Target, the ethyl tert-butyl ether degradation protein EthD: MMYMMREVYQAERGKAPEIVAAFKTLTKVFEETGYANRRIYVDYAGPMDTVVCQWEFDSLDQYFTMERAFFVNPDENAQSLIDTLNNNAVSGYKEIYEVIQ

Starting design, a 77-residue minibinder: MPKRVSPEEFLAILKDLRQRPGMSPEGVHALFNLYADVYIARSDFTVEDFIAEVRESAESVGLSPEEVRLIEEAFRR

A model of the two together, with the target as the first chain:
């Protein structure tokens, strides 16, 4: 079964570009190591200052294992993103979807 | 008899809960985020540990007393 995780961050006013930049850097690193494509979105006509990051995967265990490793023992790039989120995001949440094929 | 629940088992339980009268879509979403937070923060936890977290967090994440009861029943099956 294929899943899609939608991670939604509400930025402080005018701070969405900081979050976008951090996600762009991290996505580039993952692509260079052969990991899944991640897409980054910002609001156009919806709740203002919203950044969305989406990722498709076929193992929820693997996703959560990577997520834990990311937050428990972050490398320099992961730590930079964590700091950016802590300094610029008001809130965040996850939504999970089944990919219909 | 400390039981654990894997992410795959959790999604199966969540799928069942979505069908239950009294479980709101908002409650299902809140429950998913709570599980994700617990899983990431704790290297190991039991069903009872998770139920305790649901009870403690219910008001702040918007779960009604009825929804908490349904969640407990589903995880203790």
């Amino acid at each position: 079964m294929m899943y899609m995780m939608r991670e939604v961050y509400q930025a402080e006013r005018g701070k969405a570009p900081e979050i976008v930049a951090a996600f762009k850097t991290l996505t580039k690193v993952f692509e260079e190591t052969g990991y899944a494509n991640r897409r980054i979105y910002v609001d156009y006509a919806g709740p203002m200052d919203t950044v969305v990051c989406q990722w498709e995967f076929d193992s929820l265990d693997q996703y959560f294992t990577m997520e834990r490793a990311f937050f428990v023992n972050p490398d320099e790039n992961a730590q930079s993103l964590i700091d950016t989120l802590n300094n610029n995001a008001v809130s965040g949440y996850k939504e999970i979807y089944e990919v219909i094929q | 008899m400390p039981k654990r629940v894997s992410p795959e088992e959790f999604l199966a339980i969540l799928k069942d809960l979505r069908q239950r009268p009294g479980m709101s879509p908002e409650g299902v979403h809140a429950l998913f985020n709570l599980y994700a937070d617990v899983y990431i923060a704790r290297s190991d936890f039991t069903v009872e540990d998770f139920i305790a977290e649901v009870r403690e967090s219910a008001e702040s994440v918007g779960l009604s007393p009825e929804e908490v009861r349904l969640i407990e029943e589903a995880f203790r099956r």

The site on the target has a helical side, running from Leu60 to Val72, and a strand side made of Tyr3, Met5 and Tyr93 through Ile96. The binder's first helix meets it with Pro7, Glu8 and Leu11. Its second helix supplies His29, Phe32, Asn33, Ala36, Tyr39 and Ile40, and the following loop adds Arg42.

All structures and effects here come from comparing computed predictions, not from measurements. Every swap is made in the binder and judged against the current lead, which is initially the starting design.

Problem: Would N33P be expected to raise or lower binding to the target?

Solution: Lower it sharply, most likely. Asn33, in the binder's second helix, lies against target Tyr93 and Lys94 and hydrogen bonds to the Lys94 backbone. With proline, no reliable binding position emerges. Proline cannot donate a hydrogen bond and tends to kink helices, either of which could be responsible.

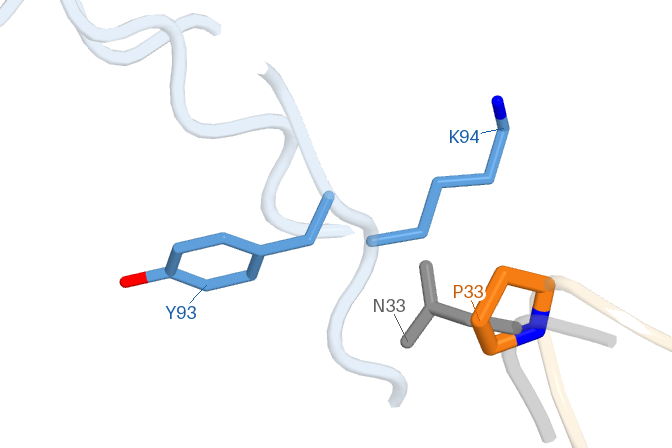
N33P laid onto the earlier design's pose near target Tyr93 and Lys94, with the old side chain gray, the new one orange and target residues blue. Each close-up shows one of several predicted models, with close polar atoms joined by dashes; only those that persist from model to model count as bonds in the text.

Problem: If the current lead acquires I40V, which way would binding move?

Solution: Probably nowhere. Binder Ile40, late in the second helix, rests on target Glu67 and Phe71, and valine reaches both. The extra carbon of isoleucine seems dispensable, and the lead stays as it is.

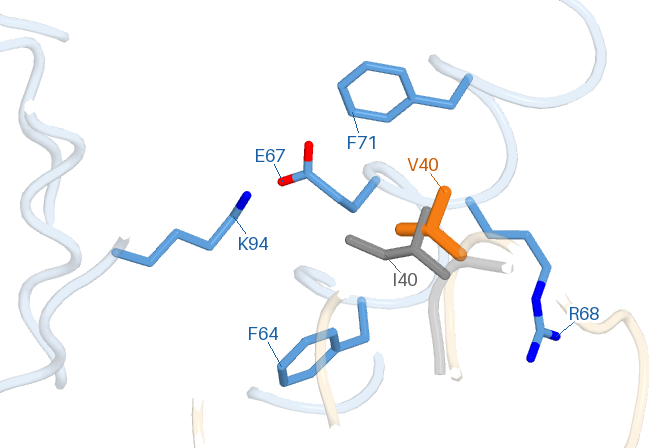
I40V with target Phe64, Glu67, Arg68, Phe71 and Lys94.

Problem: Would N33Q+I40E likely loosen or tighten the binder's hold?

Solution: It would probably loosen it. Binder Gln33 keeps the hydrogen bond to the target's Lys94 backbone but loses asparagine's packing against Tyr93 and Lys94. Binder Glu40 still touches target Glu67 and Phe71 and forms a salt bridge with Lys94, yet brings its negative charge close to Glu67. Binder His29 also leaves target Glu95. Repulsion and lost packing may outweigh the salt bridge, though the swaps cannot be judged separately.

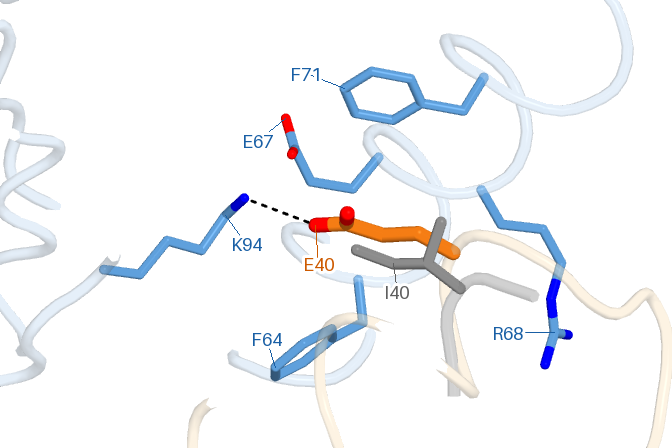
I40E with target Phe64, Glu67, Arg68, Phe71 and Lys94.

Problem: Is L11W likely to help or hurt the interaction?

Solution: It likely hurts. Leu11, in the binder's first helix, sits against a hydrophobic patch of target Tyr3, Leu60 and Ile96. Tryptophan touches the same residues, but binder His29 loses contact with target Glu95. The large ring may shift the binder without finding anything new to grip.

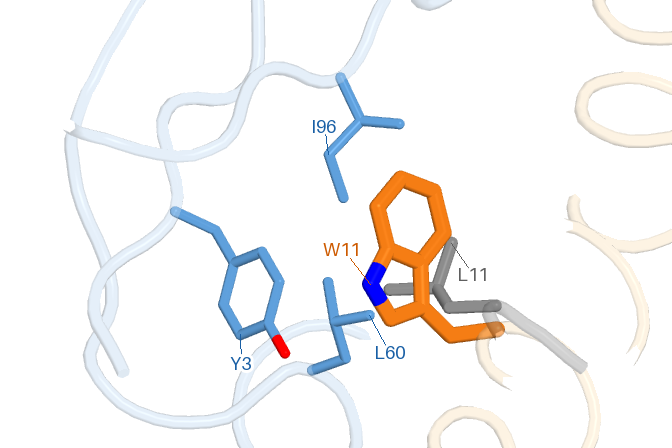
L11W with target Tyr3, Leu60 and Ile96.

Problem: What is the expected affinity change for L11I?

Solution: None to speak of. Isoleucine gives up the binder leucine's contact with target Tyr3 but keeps Leu60 and Ile96. A hydrophobic side chain of this size appears sufficient, and Leu11 stays.

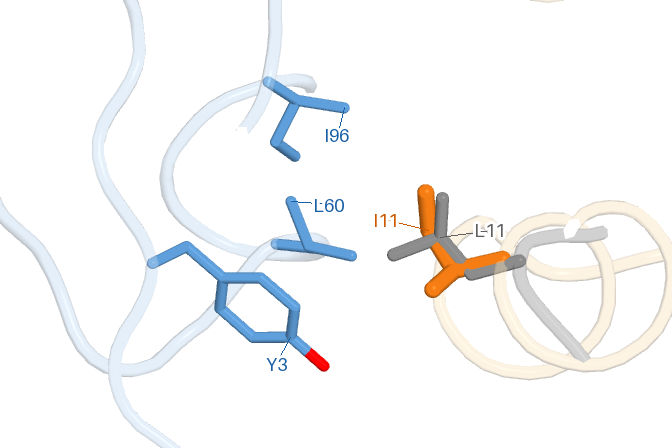
L11I with target Tyr3, Leu60 and Ile96.

Problem: Is predicted binding enhanced or diminished by H29Y?

Solution: Greatly diminished, by the prediction. His29, early in the binder's second helix, lies on target Tyr93 and Glu95 and hydrogen bonds to the Lys94 backbone. The tyrosine design has no dependable placement on the target. Its longer, rigid side chain may not fit against the strand.

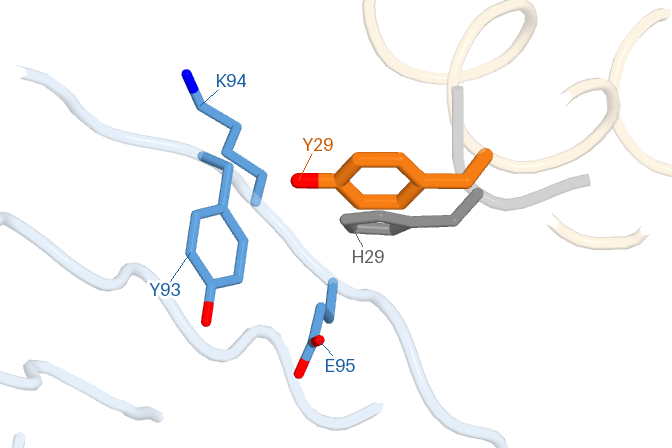
H29Y with target Tyr93, Lys94 and Glu95.

Problem: Would H29L+I40T be expected to raise or lower binding?

Solution: Raise it, most likely, and this design becomes the current lead. Binder Leu29 keeps target Tyr93 and Glu95 while giving up histidine's hydrogen bond. Binder Thr40 keeps target Glu67, loses Phe71 and uses its backbone to hydrogen bond to Arg68. Binder Pro7, Phe32 and Tyr39 lose packing against target Asp61, Phe64 and Arg68, respectively.

Leucine may sit more comfortably on the strand, and polar threonine may suit its charged neighbors. Neither swap can be credited alone.

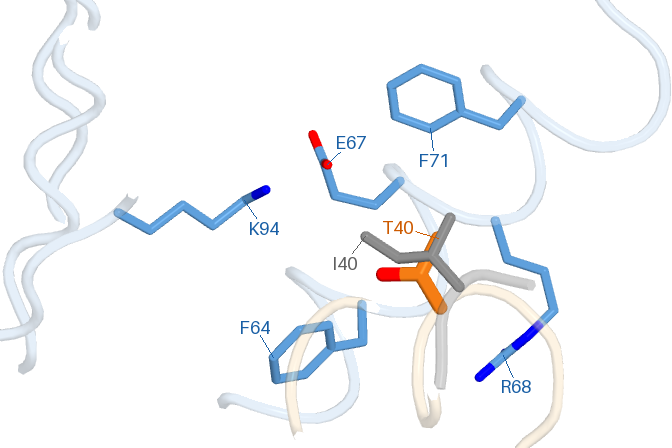
I40T with target Phe64, Glu67, Arg68, Phe71 and Lys94.

Problem: If the current lead acquires F32L, which way would binding move?

Solution: Steeply downward, most likely. Phe32, midway along the binder's second helix, nestles against target Met5, Lys94, Glu95 and Ile96. With leucine, the binder finds no convincing position. Leucine is also hydrophobic, so the size and flat shape of the ring probably matter.

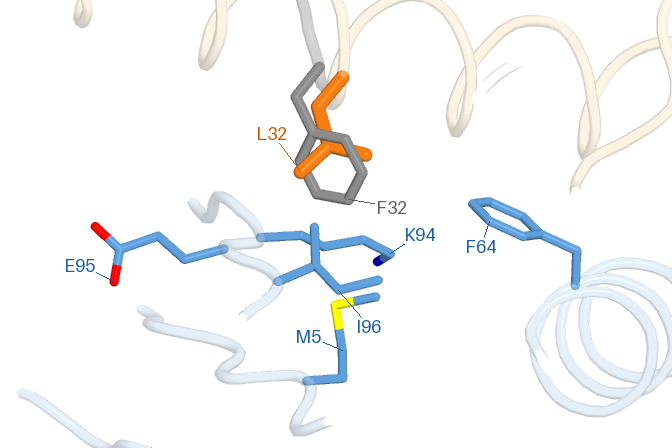
F32L with target Met5, Phe64, Lys94, Glu95 and Ile96.

Problem: Would F32Y+A41K likely loosen or tighten the binder's hold?

Solution: It would probably loosen it greatly. Binder Tyr32 retains target Lys94, Glu95 and Ile96 but loses Met5. At the end of the binder's second helix, Ala41 only grazes target Arg68, and Lys41 only grazes Val72. Binder Thr40 gains a hydrogen bond to target Glu67. Position 32 is the likelier culprit, given its closer contact, but this pair cannot establish that.

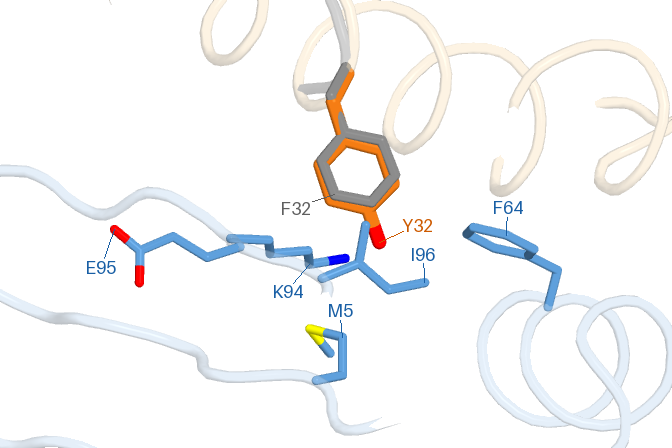
F32Y with target Met5, Phe64, Lys94, Glu95 and Ile96.

Problem: Is F32Y alone likely to help or hurt the interaction?

Solution: It likely hurts badly. The binder no longer settles into a reliable position, so this swap is enough for a large predicted loss without A41K. Tyrosine adds only a hydroxyl, which in this lead may be hard to accommodate near the target's hydrophobic Met5 and Ile96.

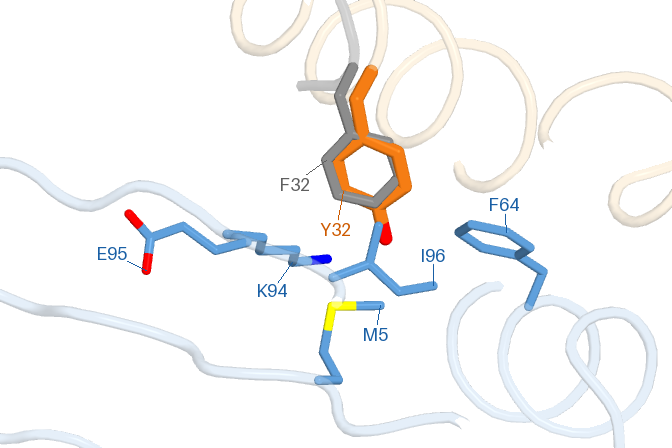
F32Y with target Met5, Phe64, Lys94, Glu95 and Ile96.

Problem: What is the expected affinity change for F32K?

Solution: A large decrease, with no trustworthy arrangement of the complex. Lysine replaces the binder's ring with a flexible, positively charged chain. That plausibly suits neither the target's nonpolar Met5 and Ile96 nor its positive Lys94, even with Glu95 nearby.

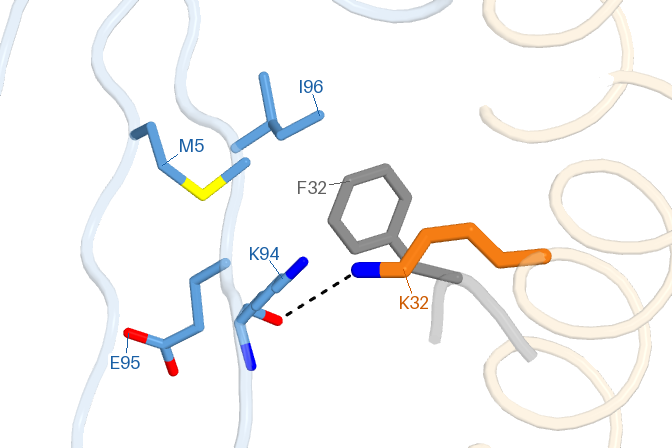
F32K with target Met5, Lys94, Glu95 and Ile96.

Problem: Is predicted binding enhanced or diminished by E8R?

Solution: Diminished, by the prediction. In the current lead, first-helix Glu8 only brushes target Tyr3 and Leu60. Arg8 hydrogen bonds through its backbone to target Asp61, and binder Pro7, Phe32 and Tyr39 regain their packing against target Asp61, Phe64 and Arg68. These gains do not explain the decline, a reminder that added contacts need not make a better design.

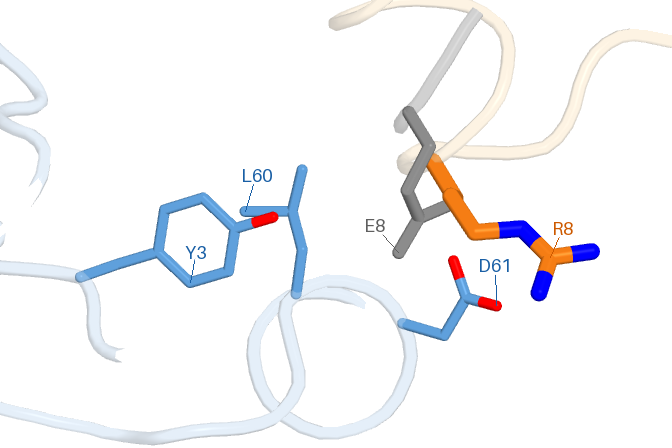
E8R with target Tyr3, Leu60 and Asp61.

Problem: Would F32T+R42S be expected to raise or lower binding?

Solution: Lower it sharply, most likely. No credible binding position remains. Small, polar threonine probably cannot cover the surface around target Met5 and Ile96 as binder Phe32 does. Binder Arg42, in the loop, makes only glancing contact with target Arg68 in this lead. The earlier single swaps point toward position 32, although R42S may contribute.

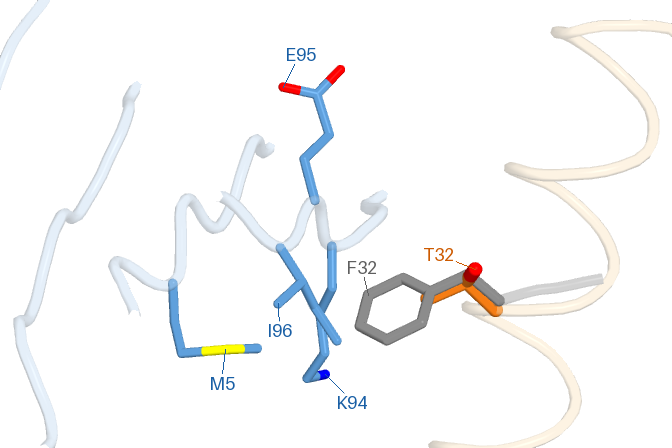
F32T with target Met5, Lys94, Glu95 and Ile96.

Problem: If the current lead acquires Y39P, which way would binding move?

Solution: Far downward, most likely. Tyr39, late in the binder's second helix, rests on target Phe64 and hydrogen bonds to Asp61, while its backbone bonds to Arg68. Proline makes no lasting contact. Binder Tyr35 picks up target Phe64, but binder Leu29 loses target Tyr93 and binder Thr40 loses target Glu67. Removing the ring and distorting the helix could both contribute.

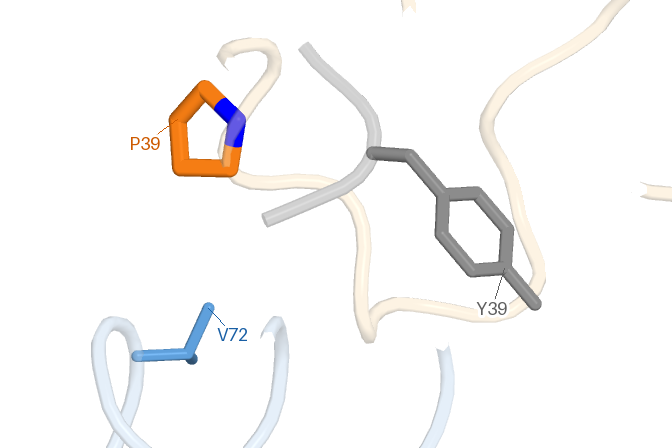
Y39P near target Val72, with the old binder laid onto the new pose.

Problem: Would A36Y likely loosen or tighten the binder's hold?

Solution: It would probably tighten it, and this design becomes the current lead. Ala36, in the binder's second helix, touches only target Phe64. Tyrosine reaches Phe64, Glu67 and Lys94 and hydrogen bonds to Glu67. It appears to fill spare room between the target's helix and strand while giving its hydroxyl a partner.

Elsewhere, binder Pro7 regains target Asp61, and binder Glu8 bonds to Asp61 through its backbone, although their negative charges come close. Binder Leu29 loses target Tyr93.

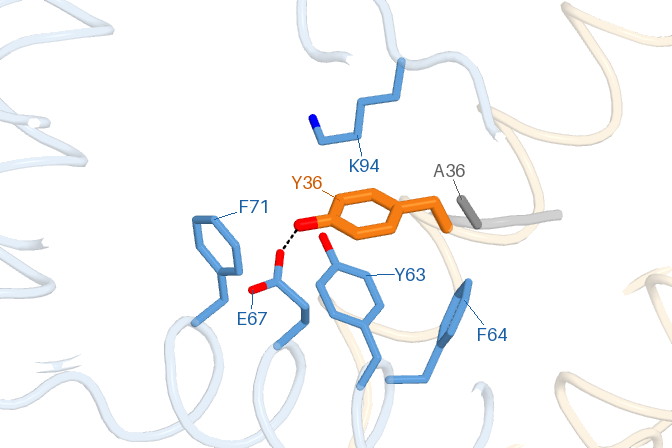
A36Y with target Tyr63, Phe64, Glu67, Phe71 and Lys94.

Problem: Is I13V+T40I likely to help or hurt the interaction?

Solution: It likely hurts. Position 13, in the binder's first helix, has no consistent target contact with either side chain. Binder Ile40 touches target Glu67, Arg68 and Phe71, just as Thr40 now does. The losses lie elsewhere: binder Pro7 and Glu8 let go of target Asp61, and binder Ser43 loses its backbone hydrogen bond to target Arg68. Either swap could have subtly shifted the binder, so this does not prove that threonine is preferable.

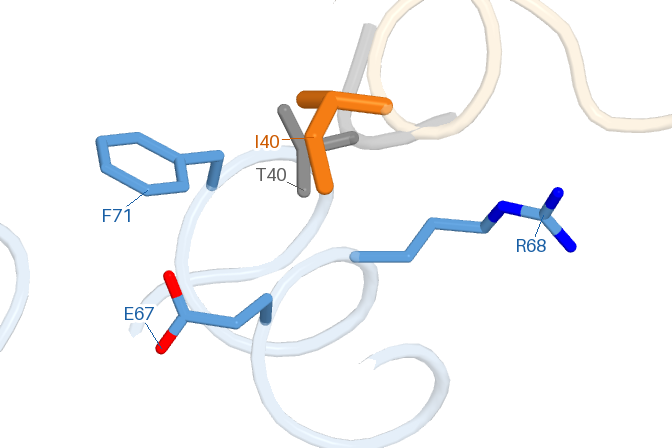
T40I with target Glu67, Arg68 and Phe71.

Problem: What is the expected affinity change for L29M?

Solution: Essentially none. Binder Leu29 now touches only target Glu95, and methionine reaches Tyr93 as well, without evident benefit. The position seems to accept either moderately sized nonpolar chain, and Leu29 stays.

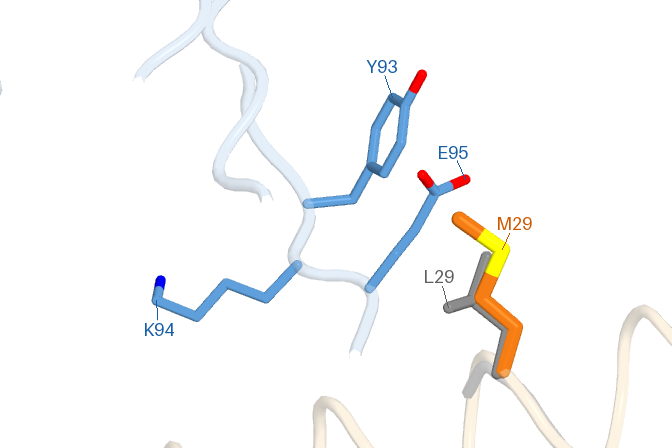
L29M with target Tyr93, Lys94 and Glu95.

Problem: Is predicted binding enhanced or diminished by F32Y+S43T?

Solution: Neither; it is predicted to be essentially unaltered, so the lead stands. Binder Tyr32 trades target Met5 for Phe64 and keeps Lys94, Glu95 and Ile96. In the binder's loop, Thr43 preserves the backbone hydrogen bond from Ser43 to target Arg68.

F32Y was very costly in the previous lead, so its effect seems to depend on its surroundings. Binder Tyr36, one helical turn away, may steady the interface enough to tolerate it, but a contribution from S43T cannot be excluded.

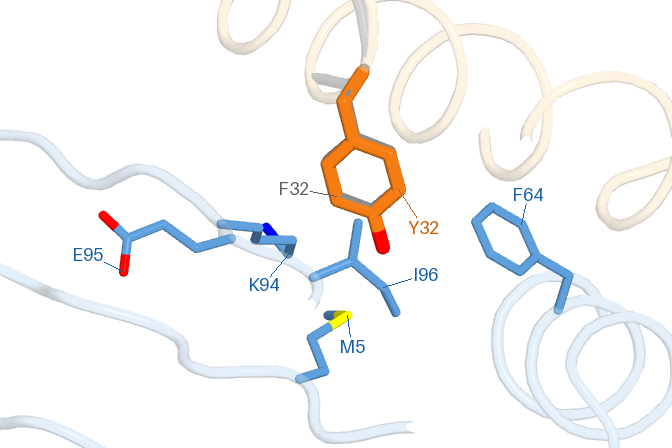
F32Y with target Met5, Phe64, Lys94, Glu95 and Ile96.

The best design overall carries H29L+A36Y+I40T. It is predicted to bind far better than the starting design, with a confidently modelled interface.

Final design: MPKRVSPEEFLAILKDLRQRPGMSPEGVLALFNLYYDVYTARSDFTVEDFIAEVRESAESVGLSPEEVRLIEEAFRR

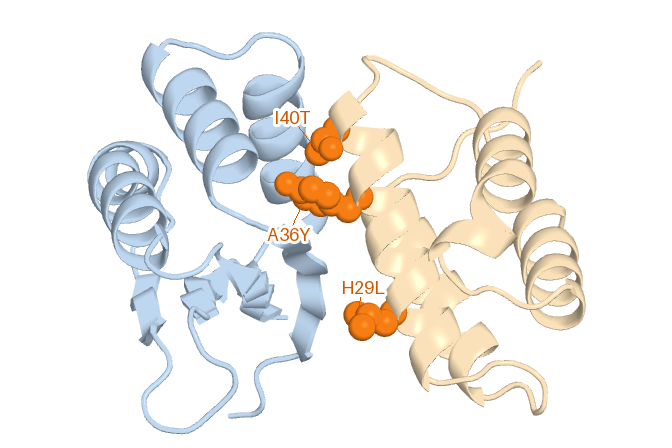
The whole final complex, with the target pale blue, the binder pale orange and side chains that differ from the start shown as orange spheres.

The predictions favor a binder whose second helix spans the target's strand and helical sides with aromatic residues. Phenylalanine is the most dependable choice at binder position 32, against target Met5, Lys94, Glu95 and Ile96. Tyrosine at 36 bridges target Phe64 and Lys94 and hydrogen bonds to Glu67. Binder Tyr35 and Tyr39 add further cover for target Phe64.

Around this center, the predictions favor leucine or isoleucine at binder position 11, facing target Leu60 and Ile96, and leucine or methionine at 29, facing target Glu95. Binder Asn33 is worth keeping for its hydrogen bond to the target's Lys94 backbone. Position 40 appears to suit a compact, uncharged residue, with threonine supported only by paired swaps. The binder's backbone at 39, 42 and 43 hydrogen bonds to target Arg68.

The predictions disfavor proline at binder positions 33 and 39, tryptophan at 11, tyrosine at 29, arginine at 8 and, less certainly, glutamate at 40. At position 32 they argue against smaller or charged side chains, and even tyrosine is tolerated only in the design that also carries Tyr36 and Thr43.